# Nanobody substitutions against the ribonuclease P protein component

The target is the ribonuclease P protein component from a Patescibacteria bacterium.

Target sequence: MLKRKHRLPVRAKITRSSSHKSRTFRLIIYKNNNPFSRFGFVIGKKIDKRAVVRNRTKRVMRSCIEEMLPKIENGYDMLFILQKNAVGQKRESFYSEIENLFKELKLIK

Starting nanobody, numbered straight along the chain: EVQLVESGGGVVQPGGSLRLSCVASRIDISDLVMAWYRQTPGNQRDWLATIDDDGDLYYADSVKGRFTVSRDNAKNTVYLQMNSLRPEDTALYYCRDEGDDYWGQGTLVTVSS

A model of the two together, with the target as the first chain:
């Protein structure tokens, strides 16, 4: 399933969110009432004023999630808020960082 | 360096409305990814809503349709309009620059009859 930045889901069960800091991003995550997980990616102009850089960084992260998607637990909404250290990071480094956090959070099948 | 000051909290009856304000200094709020969180005693801070620098809005399921985030760049302010308030909305409310680790003191909202 191809992922893009999405608006949050239609109202469902009340769930508490959690926030987890990683080196290059903060992850907001909560359980949704949906058979699939959904992913959003944001990066503020404070982090880098160049739109091409911000958009490339989001695309790299999105592609990592797309590759990981078959092994990610379903039923979660996840918002990645990219931090300063994300600018210029290589794809394989993003992949490892995301995978390690997801393993810690029990989000890998 | 950057200061974010929440205000507008208070005591309100169930079904009522409040508007919270978050005023920024020393940075243009239009450059920030801003969010609202709330915290009840004994719990972690819960994310409620985010407005990014493109103006895209994200809401937690628990508040979607009742809470609205808006931004006024001329006043360097982000708002949280809270409608149809319920007793479970009683909490300390925070605004936050999501690109930073800073938390303010928050503004207390109490919903009780």
């Amino acid at each position: 399933m191809l992922k893009r930045k999405h608006r949050l889901p239609v109202r469902a069960k009340i769930t508490r969110s959690s926030s987890h800091k990683s080196r290059t991003f903060r992850l907001i995550i909560y359980k949704n009432n949906n058979p699939f997980s959904r992913f959003g990616f944001v990066i503020g102009k404070k982090i880098d004023k160049r739109a091409v850089v911000r958009n490339r960084t989001k695309r790299v992260m999105r592609s990592c999630i797309e590759e990981m998607l078959p092994k990610i637990e379903n039923g979660y909404d996840m918002l990645f808020i990219l931090q300063k250290n994300a600018v210029g990071q290589k794809r394989e480094s993003f992949y490892s960082e995301i995978e390690n956090l997801f393993k810690e959070l029990k989000l890998i099948k | 360096e950057v200061q974010l000051v929440e205000s507008g909290g208070g005591v309100v009856q169930p079904g009522g409305s409040l508007r919270l304000s978050c005023v920024a200094s020393r940075i243009d709020i239009s450059d920030l990814v801003m969010a609202w969180y709330r915290q009840t005693p004994g719990n972690q801070r819960d994310w409620l809503a985010t407005i990014d620098d493109d103006g895209d809005l994200y809401y937690a399921d628990s508040v979607k349709g009742r809470f609205t985030v808006s931004r006024d760049n001329a006043k360097n302010t982000v708002y949280l309009q809270m409608n149809s308030l319920r007793p479970e909305d009683t909490a300390l409310y925070y605004c936050r620059d999501e690109g930073d680790d800073y938390w303010g003191q928050g503004t207390l909202v109490t919903v009780s009859s």

Nothing here was measured in a laboratory: the structures and the effects on binding are all computed by models.

## Aspartate 53 to glutamate, aspartate 97 to glutamate

Would the binder bind better or worse after aspartate 53 to glutamate and aspartate 97 to glutamate? Worse, by prediction, so the starting design stays as the reference. There, Asp53 in the second CDR packs against the target's Gly44 and Lys45 and its side chain hydrogen-bonds to the backbone of Lys45. Asp97 in the third CDR forms a salt bridge with Lys46. Both glutamates keep the charge but are longer, which may upset a close fit. The mutant has no dependable modelled pose, so its new contacts are unknown.

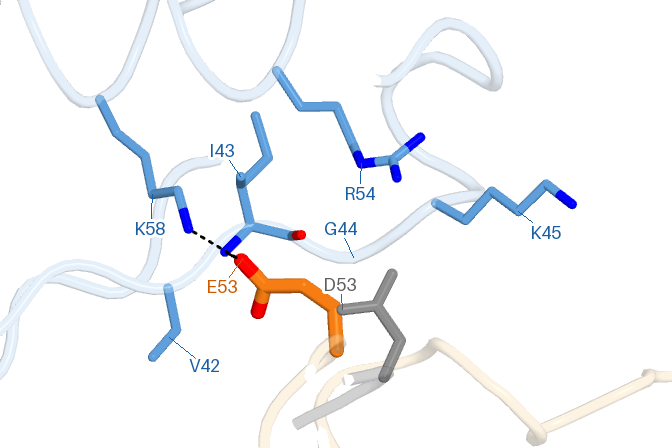
Aspartate 53 to glutamate near target residues Val42, Ile43, Gly44, Lys45, Arg54 and Lys58; old side chain gray, new one orange, target blue. In every panel, a dashed line is a polar contact in that particular model; the text goes by what most predictions agree on, which may be fewer bonds.

## Glutamate 98 to aspartate, glycine 99 to tyrosine, aspartate 101 to tyrosine

Following these three substitutions in the third CDR, how does the mutant compare with the reference? It is predicted to bind worse, and the reference stays. Glu98 pairs with the target's Arg26, packs on Ile81 and hydrogen-bonds through its backbone to Gln83. Asp101 forms salt bridges with Lys21 and Arg26, while Gly99 makes only light contact. Tyrosine at 101 removes a negative charge facing two positive ones, a likely cost, though the three changes can't be separated.

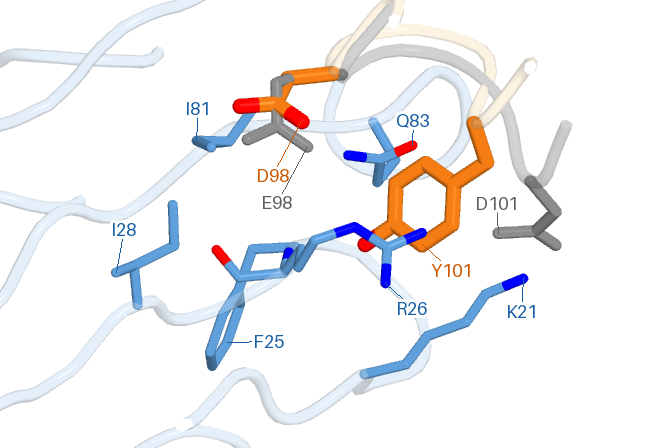
Aspartate 101 to tyrosine and glutamate 98 to aspartate, laid onto the earlier design's pose, near target residues Lys21, Arg26, Ile81 and Gln83.

## Aspartate 31 to glutamate, aspartate 100 to phenylalanine

Does the mutant with aspartate 31 to glutamate and aspartate 100 to phenylalanine gain or lose affinity? It loses affinity, the model predicts, and the reference is unchanged. Asp31, in the first CDR, pairs backbone to backbone with the target's Lys45 and Lys46. Asp100, in the third, forms a salt bridge with Lys46. Phenylalanine can't supply that charge, which probably hurts; glutamate 31 may contribute too. The model offers no trustworthy placement for either new side chain.

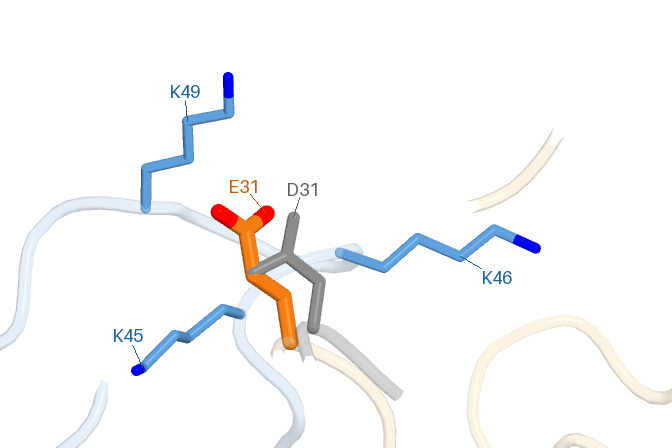
Aspartate 31 to glutamate, laid onto the earlier design's pose, near target residues Lys45, Lys46 and Lys49.

## Leucine 57 to glutamate, tyrosine 59 to threonine

I'm worried that leucine 57 to glutamate and tyrosine 59 to threonine might wreck binding. Should I be? No, binding is predicted to stay about the same. The reference is kept, so neither substitution is carried forward. Both positions lie at the edge of the second CDR. Leu57 has no steady contact with the target and Tyr59 only brushes Tyr30; afterwards, Glu57 grazes Val10 and Thr59 grazes Ala12. With so little contact before or after, there is probably little to win or lose.

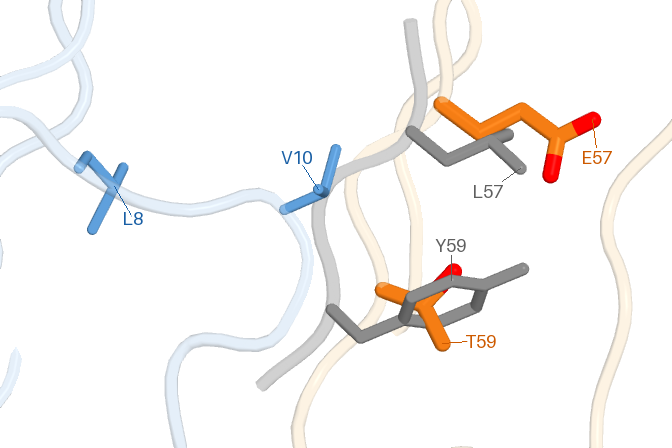
Tyrosine 59 to threonine and leucine 57 to glutamate near target residues Leu8 and Val10.

## Tyrosine 58 to serine, aspartate 100 to alanine

Would tyrosine 58 to serine and aspartate 100 to alanine tighten or loosen the grip on the target? Loosen it, according to the prediction, so the reference remains. Tyr58, in the second CDR, packs on the target's Val42 and Leu79, and Asp100 pairs with Lys46. Serine is small and polar where the neighbors are greasy, and alanine has no charge to offer a lysine. Either loss could matter, and the mutant's own contacts can't be read with confidence.

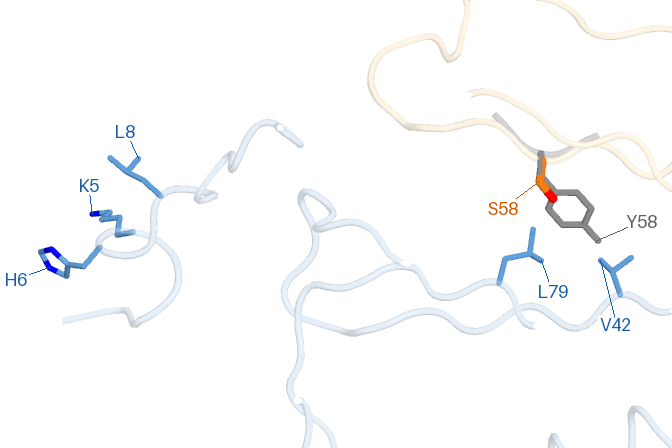
Tyrosine 58 to serine near target residues Val42 and Leu79.

## Aspartate 52 to methionine, aspartate 53 to histidine

Would the binder bind better or worse with aspartate 52 to methionine and aspartate 53 to histidine? Worse, apparently, on the model's estimate; the reference holds. Asp52 packs on Val42, and its neighbor Asp53 reaches Gly44 and Lys45, with a side-chain hydrogen bond to the backbone of Lys45. The pair of substitutions strips two negative charges from beside a lysine-rich surface, a plausible reason for the drop. No reliable pose shows what replaces those contacts.

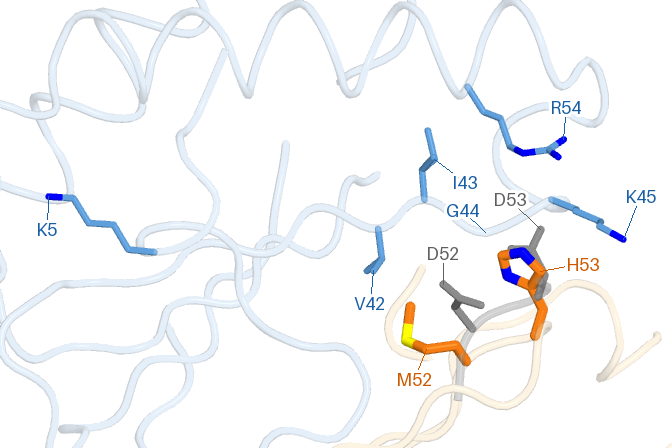
Aspartate 53 to histidine and aspartate 52 to methionine near target residues Val42, Gly44 and Lys45.

## Tyrosine 58 to isoleucine, glutamate 98 to proline

Following tyrosine 58 to isoleucine and glutamate 98 to proline, how does the mutant compare with the reference? It is predicted to bind better and becomes the new reference, carrying both substitutions. Ile58 still packs on Leu79, though no longer on Val42. Pro98 keeps its packing on Ile81 but gives up the salt bridge with Arg26 and the backbone hydrogen bond to Gln83. Elsewhere, Asp46 gains a side-chain hydrogen bond to the backbone of Ser17. Perhaps nonpolar side chains simply suit these nonpolar neighbors; the two effects aren't separated.

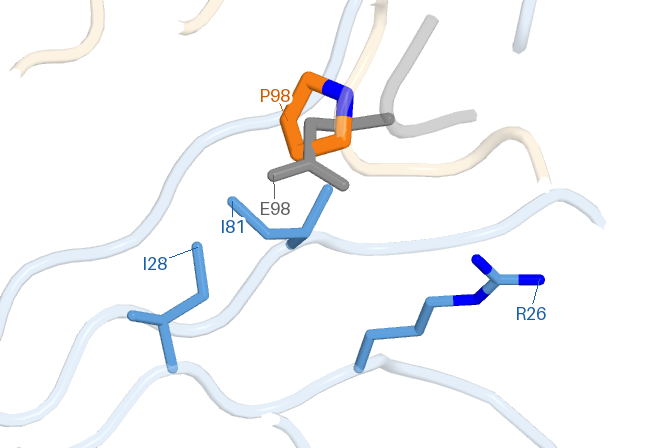
Glutamate 98 to proline near target residues Arg26, Ile28 and Ile81.

## Aspartate 52 to lysine, aspartate 53 to glutamine

Does the mutant with aspartate 52 to lysine and aspartate 53 to glutamine gain or lose affinity? It loses a great deal, by prediction, and the reference stands. In this reference, Asp53 packs on Ile43 and Gly44 and forms a salt bridge with Arg54, while Asp52 packs on Val42. Glutamine is neutral, and lysine brings positive charge to an already positive surface, so repulsion is a likely factor. The modelled pose is too uncertain to show more.

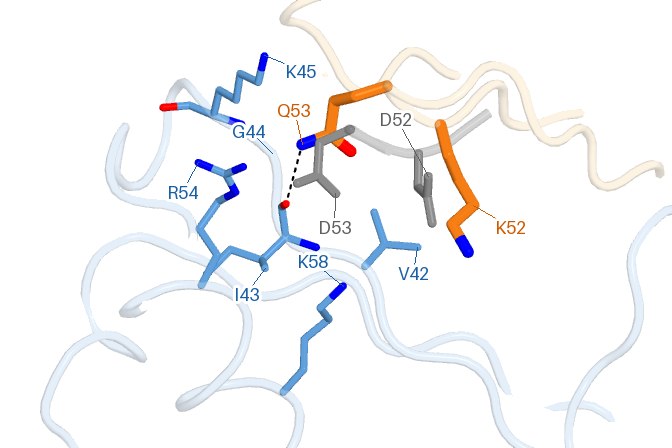
Aspartate 53 to glutamine and aspartate 52 to lysine near target residues Val42, Ile43, Gly44, Arg54 and Lys58.

## Isoleucine 27 to methionine, valine 33 to leucine, aspartate 53 to glutamate

I'm worried that these three substitutions might wreck binding. Should I be? No, they are predicted to enhance it, and all three pass into the new reference. Leu33, in the first CDR, packs on Ile43 and Gly44 as well as Val42, the only one Val33 reached. Glu53 trades the salt bridge with Arg54 for one with Lys58, and its side chain hydrogen-bonds to the backbone of Ile43. Met27 touches Lys46 only lightly, and Asp31 and Leu32 lose some lysine packing. Leucine's extra bulk may help. Glutamate 53 also appeared in a weaker mutant, so its setting or partners matter.

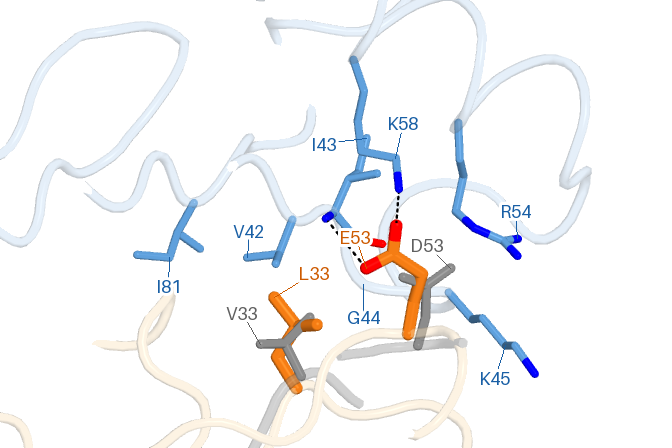
Aspartate 53 to glutamate and valine 33 to leucine near target residues Val42, Ile43, Gly44, Arg54 and Lys58.

## Aspartate 31 to alanine, tyrosine 59 to serine

Would aspartate 31 to alanine and tyrosine 59 to serine tighten or loosen the grip? Tighten it, the model predicts; both join the new reference. Asp31 had a salt bridge with Lys49 and a backbone pairing with Lys46. Ala31 loses the salt bridge but pairs through its backbone with both Lys45 and Lys46 and packs on Lys46, where Leu32 now packs too. Position 59 barely meets Tyr30 either way. The backbone pairing evidently doesn't need an acidic side chain.

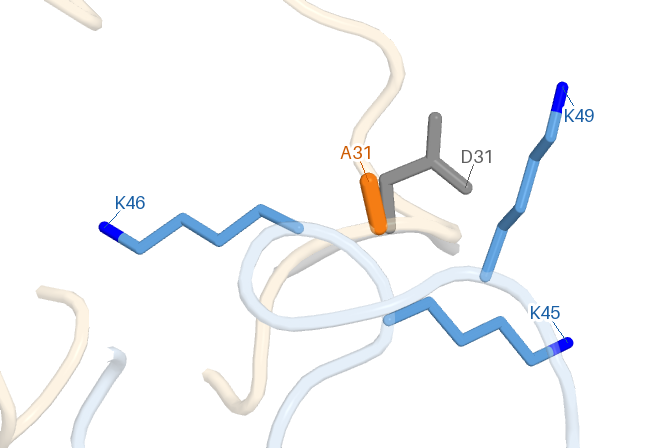
Aspartate 31 to alanine near target residues Lys45, Lys46 and Lys49.

## Alanine 31 to aspartate, glycine 99 to tyrosine, aspartate 100 to tyrosine

Would the binder bind better or worse after these three substitutions? Much worse, by prediction, and the reference stays. Gly99 and Asp100 both hydrogen-bond through their backbones to Arg26, and Asp100 also forms a salt bridge with Lys46. Two bulky tyrosines would replace a residue with no side chain and a useful charge, which probably disrupts this loop. Restoring Asp31 may add to the loss, but no dependable pose sorts out the shares.

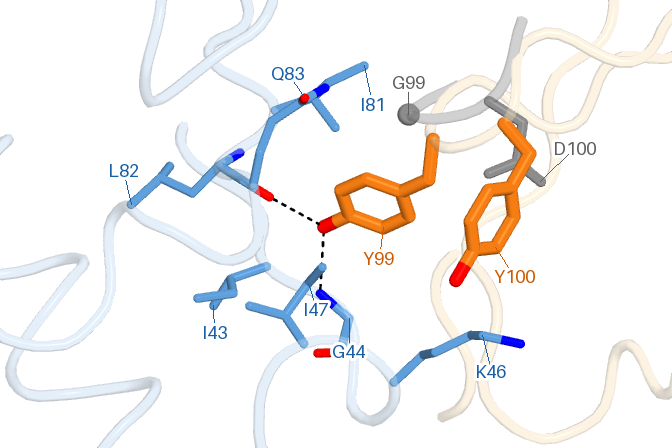
Glycine 99 to tyrosine and aspartate 100 to tyrosine near target residues Lys46, Ile81 and Gln83.

## Leucine 32 to glutamine, glutamate 53 to tyrosine

Following leucine 32 to glutamine and glutamate 53 to tyrosine, how does the mutant compare with the reference? It is predicted to bind far worse, and the reference is kept. Gln32 still packs on Lys46. Tyr53 packs on Gly44, Lys45 and Arg54 and hydrogen-bonds to Arg54, but Glu53's salt bridge with Lys58 and its bond to the backbone of Ile43 are gone. Ala31 and Asp52 also lose packing. New contacts may not repay the lost charge.

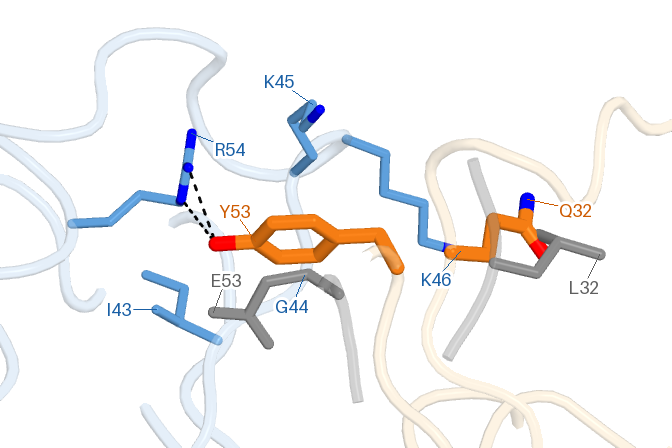
Glutamate 53 to tyrosine and leucine 32 to glutamine, with the old binder laid onto the new pose, near target residues Ile43, Lys46 and Arg54.

## Leucine 33 to isoleucine, aspartate 100 to glutamate

Does the mutant with leucine 33 to isoleucine and aspartate 100 to glutamate gain or lose affinity? It loses affinity, on the computed ranking, so the reference stays. Yet Ile33 still packs on Val42, Ile43 and Gly44, and Glu100 keeps both the backbone hydrogen bond to Arg26 and the salt bridge with Lys46. The contacts don't explain the loss.

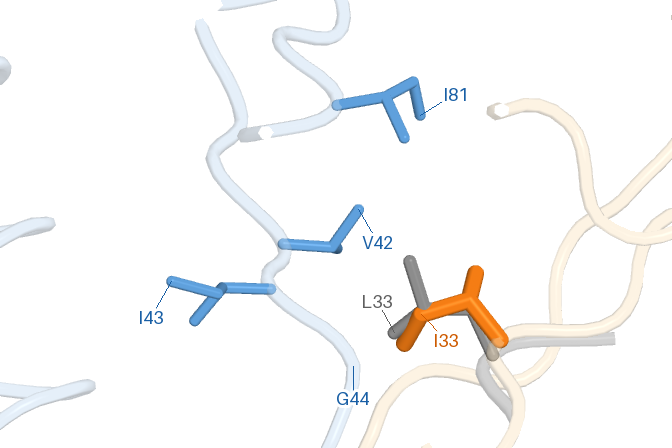
Leucine 33 to isoleucine near target residues Val42, Ile43, Gly44 and Ile81.

## Serine 30 to glutamine, aspartate 101 to glutamate

I'm worried that serine 30 to glutamine and aspartate 101 to glutamate might wreck binding. Should I be? Yes, binding is predicted to worsen greatly; the reference is unchanged. Position 30 only skims Lys45 before and after. Glu101 keeps the salt bridges with Lys21 and Arg26 and even packs on Arg26. However, Asp100 loses its backbone hydrogen bond to Arg26, and Ala31 its packing on Lys46. The longer acid may shift its neighbors, though that is only a guess.

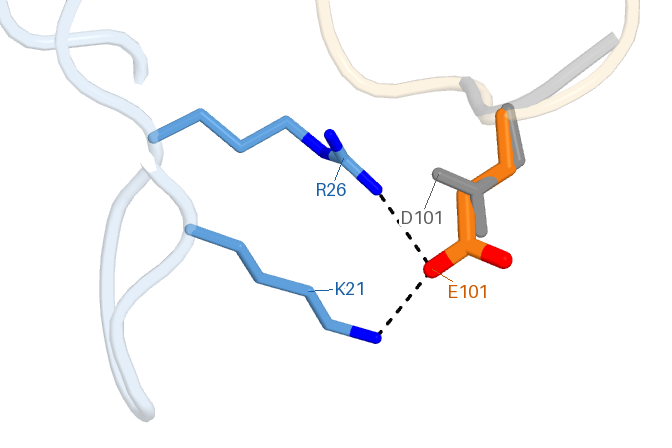
Aspartate 101 to glutamate near target residues Lys21 and Arg26.

## Isoleucine 58 to serine, glycine 99 to lysine

Would isoleucine 58 to serine and glycine 99 to lysine tighten or loosen the grip? Loosen it severely, the model expects, and the reference remains. Ile58 lightly touches Val42 and Leu79, while Gly99 hydrogen-bonds through its backbone to Arg26. Lysine puts a positive charge near that arginine, and serine is a poor match for greasy neighbors. Both could hurt, but the pose is too unsure to apportion blame.

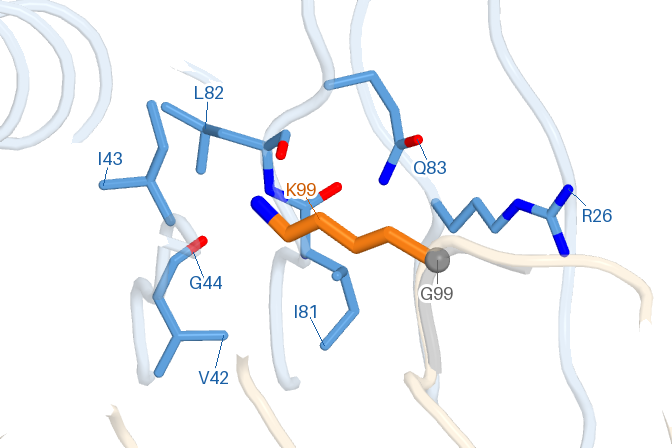
Glycine 99 to lysine, laid onto the earlier design's pose, near target residues Arg26, Ile81 and Gln83.

## Serine 30 to tyrosine, leucine 33 to valine, isoleucine 58 to valine

Would the binder bind better or worse after these three substitutions? Far worse, by prediction, and the reference is retained. Val33 packs only on Val42, losing Ile43 and Gly44, and Val58 has no steady contact. Tyr30 still just grazes Lys45. Thr50 gains packing on Leu79, but Ala31 loses its packing on Lys46. The smaller side chains probably fill the nonpolar patch less well.

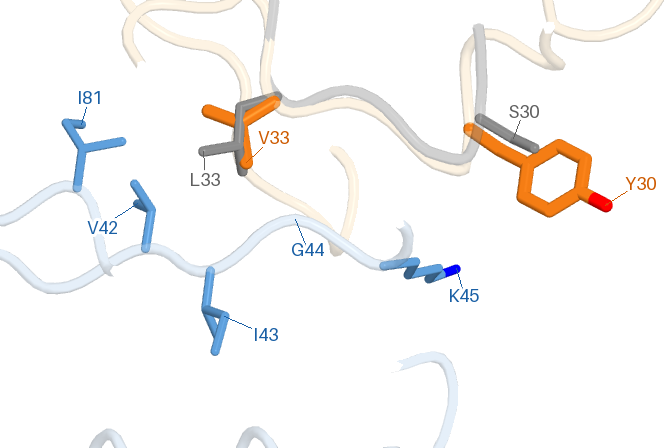
Leucine 33 to valine and serine 30 to tyrosine near target residues Val42, Ile43, Gly44 and Lys45.

## The final design

The best design is the mutant completed by alanine 31 and serine 59, which also carries methionine 27, leucine 33, glutamate 53, isoleucine 58 and proline 98. It is predicted to bind far better than the starting nanobody.

Final sequence: EVQLVESGGGVVQPGGSLRLSCVASRMDISALLMAWYRQTPGNQRDWLATIDEDGDLISADSVKGRFTVSRDNAKNTVYLQMNSLRPEDTALYYCRDPGDDYWGQGTLVTVSS

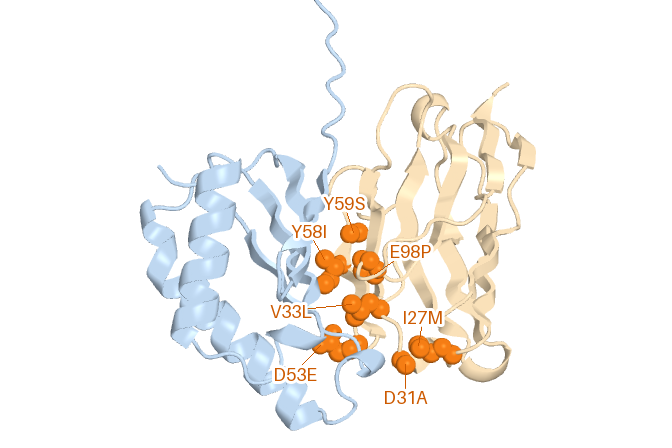
The whole final complex, target pale blue and binder pale orange, with side chains that differ from the start as orange spheres.

## What this target wants from a binder

The predictions favor acids facing the target's basic residues, beside nonpolar side chains on its greasy patch. In the third CDR, they favor aspartate at 97, 100 and 101, against Lys46, Lys21 and Arg26. Every replacement there, even glutamate, fell in a weaker mutant, though always with companions. Glycine suits 99, where tyrosine and lysine both appeared in losing sets.

In the second CDR, the best design has glutamate at 53; neutral or aromatic replacements came with losses. Aspartate 52 is best left alone, and lysine there looks especially risky. Isoleucine at 58 and proline at 98 fit the nonpolar surroundings, while serine at 58 is one to avoid.

In the first CDR, leucine at 33 covers Val42, Ile43 and Gly44, and alanine at 31 leaves the backbone pairing with Lys45 and Lys46 intact. Framework residues Asp46 and Trp47 also hold the modelled interface, against Arg16 and Ser17 and against Ile28, Tyr30 and Leu79, but no substitution tested them. Since most substitutions were tried in groups, these are leanings rather than rules.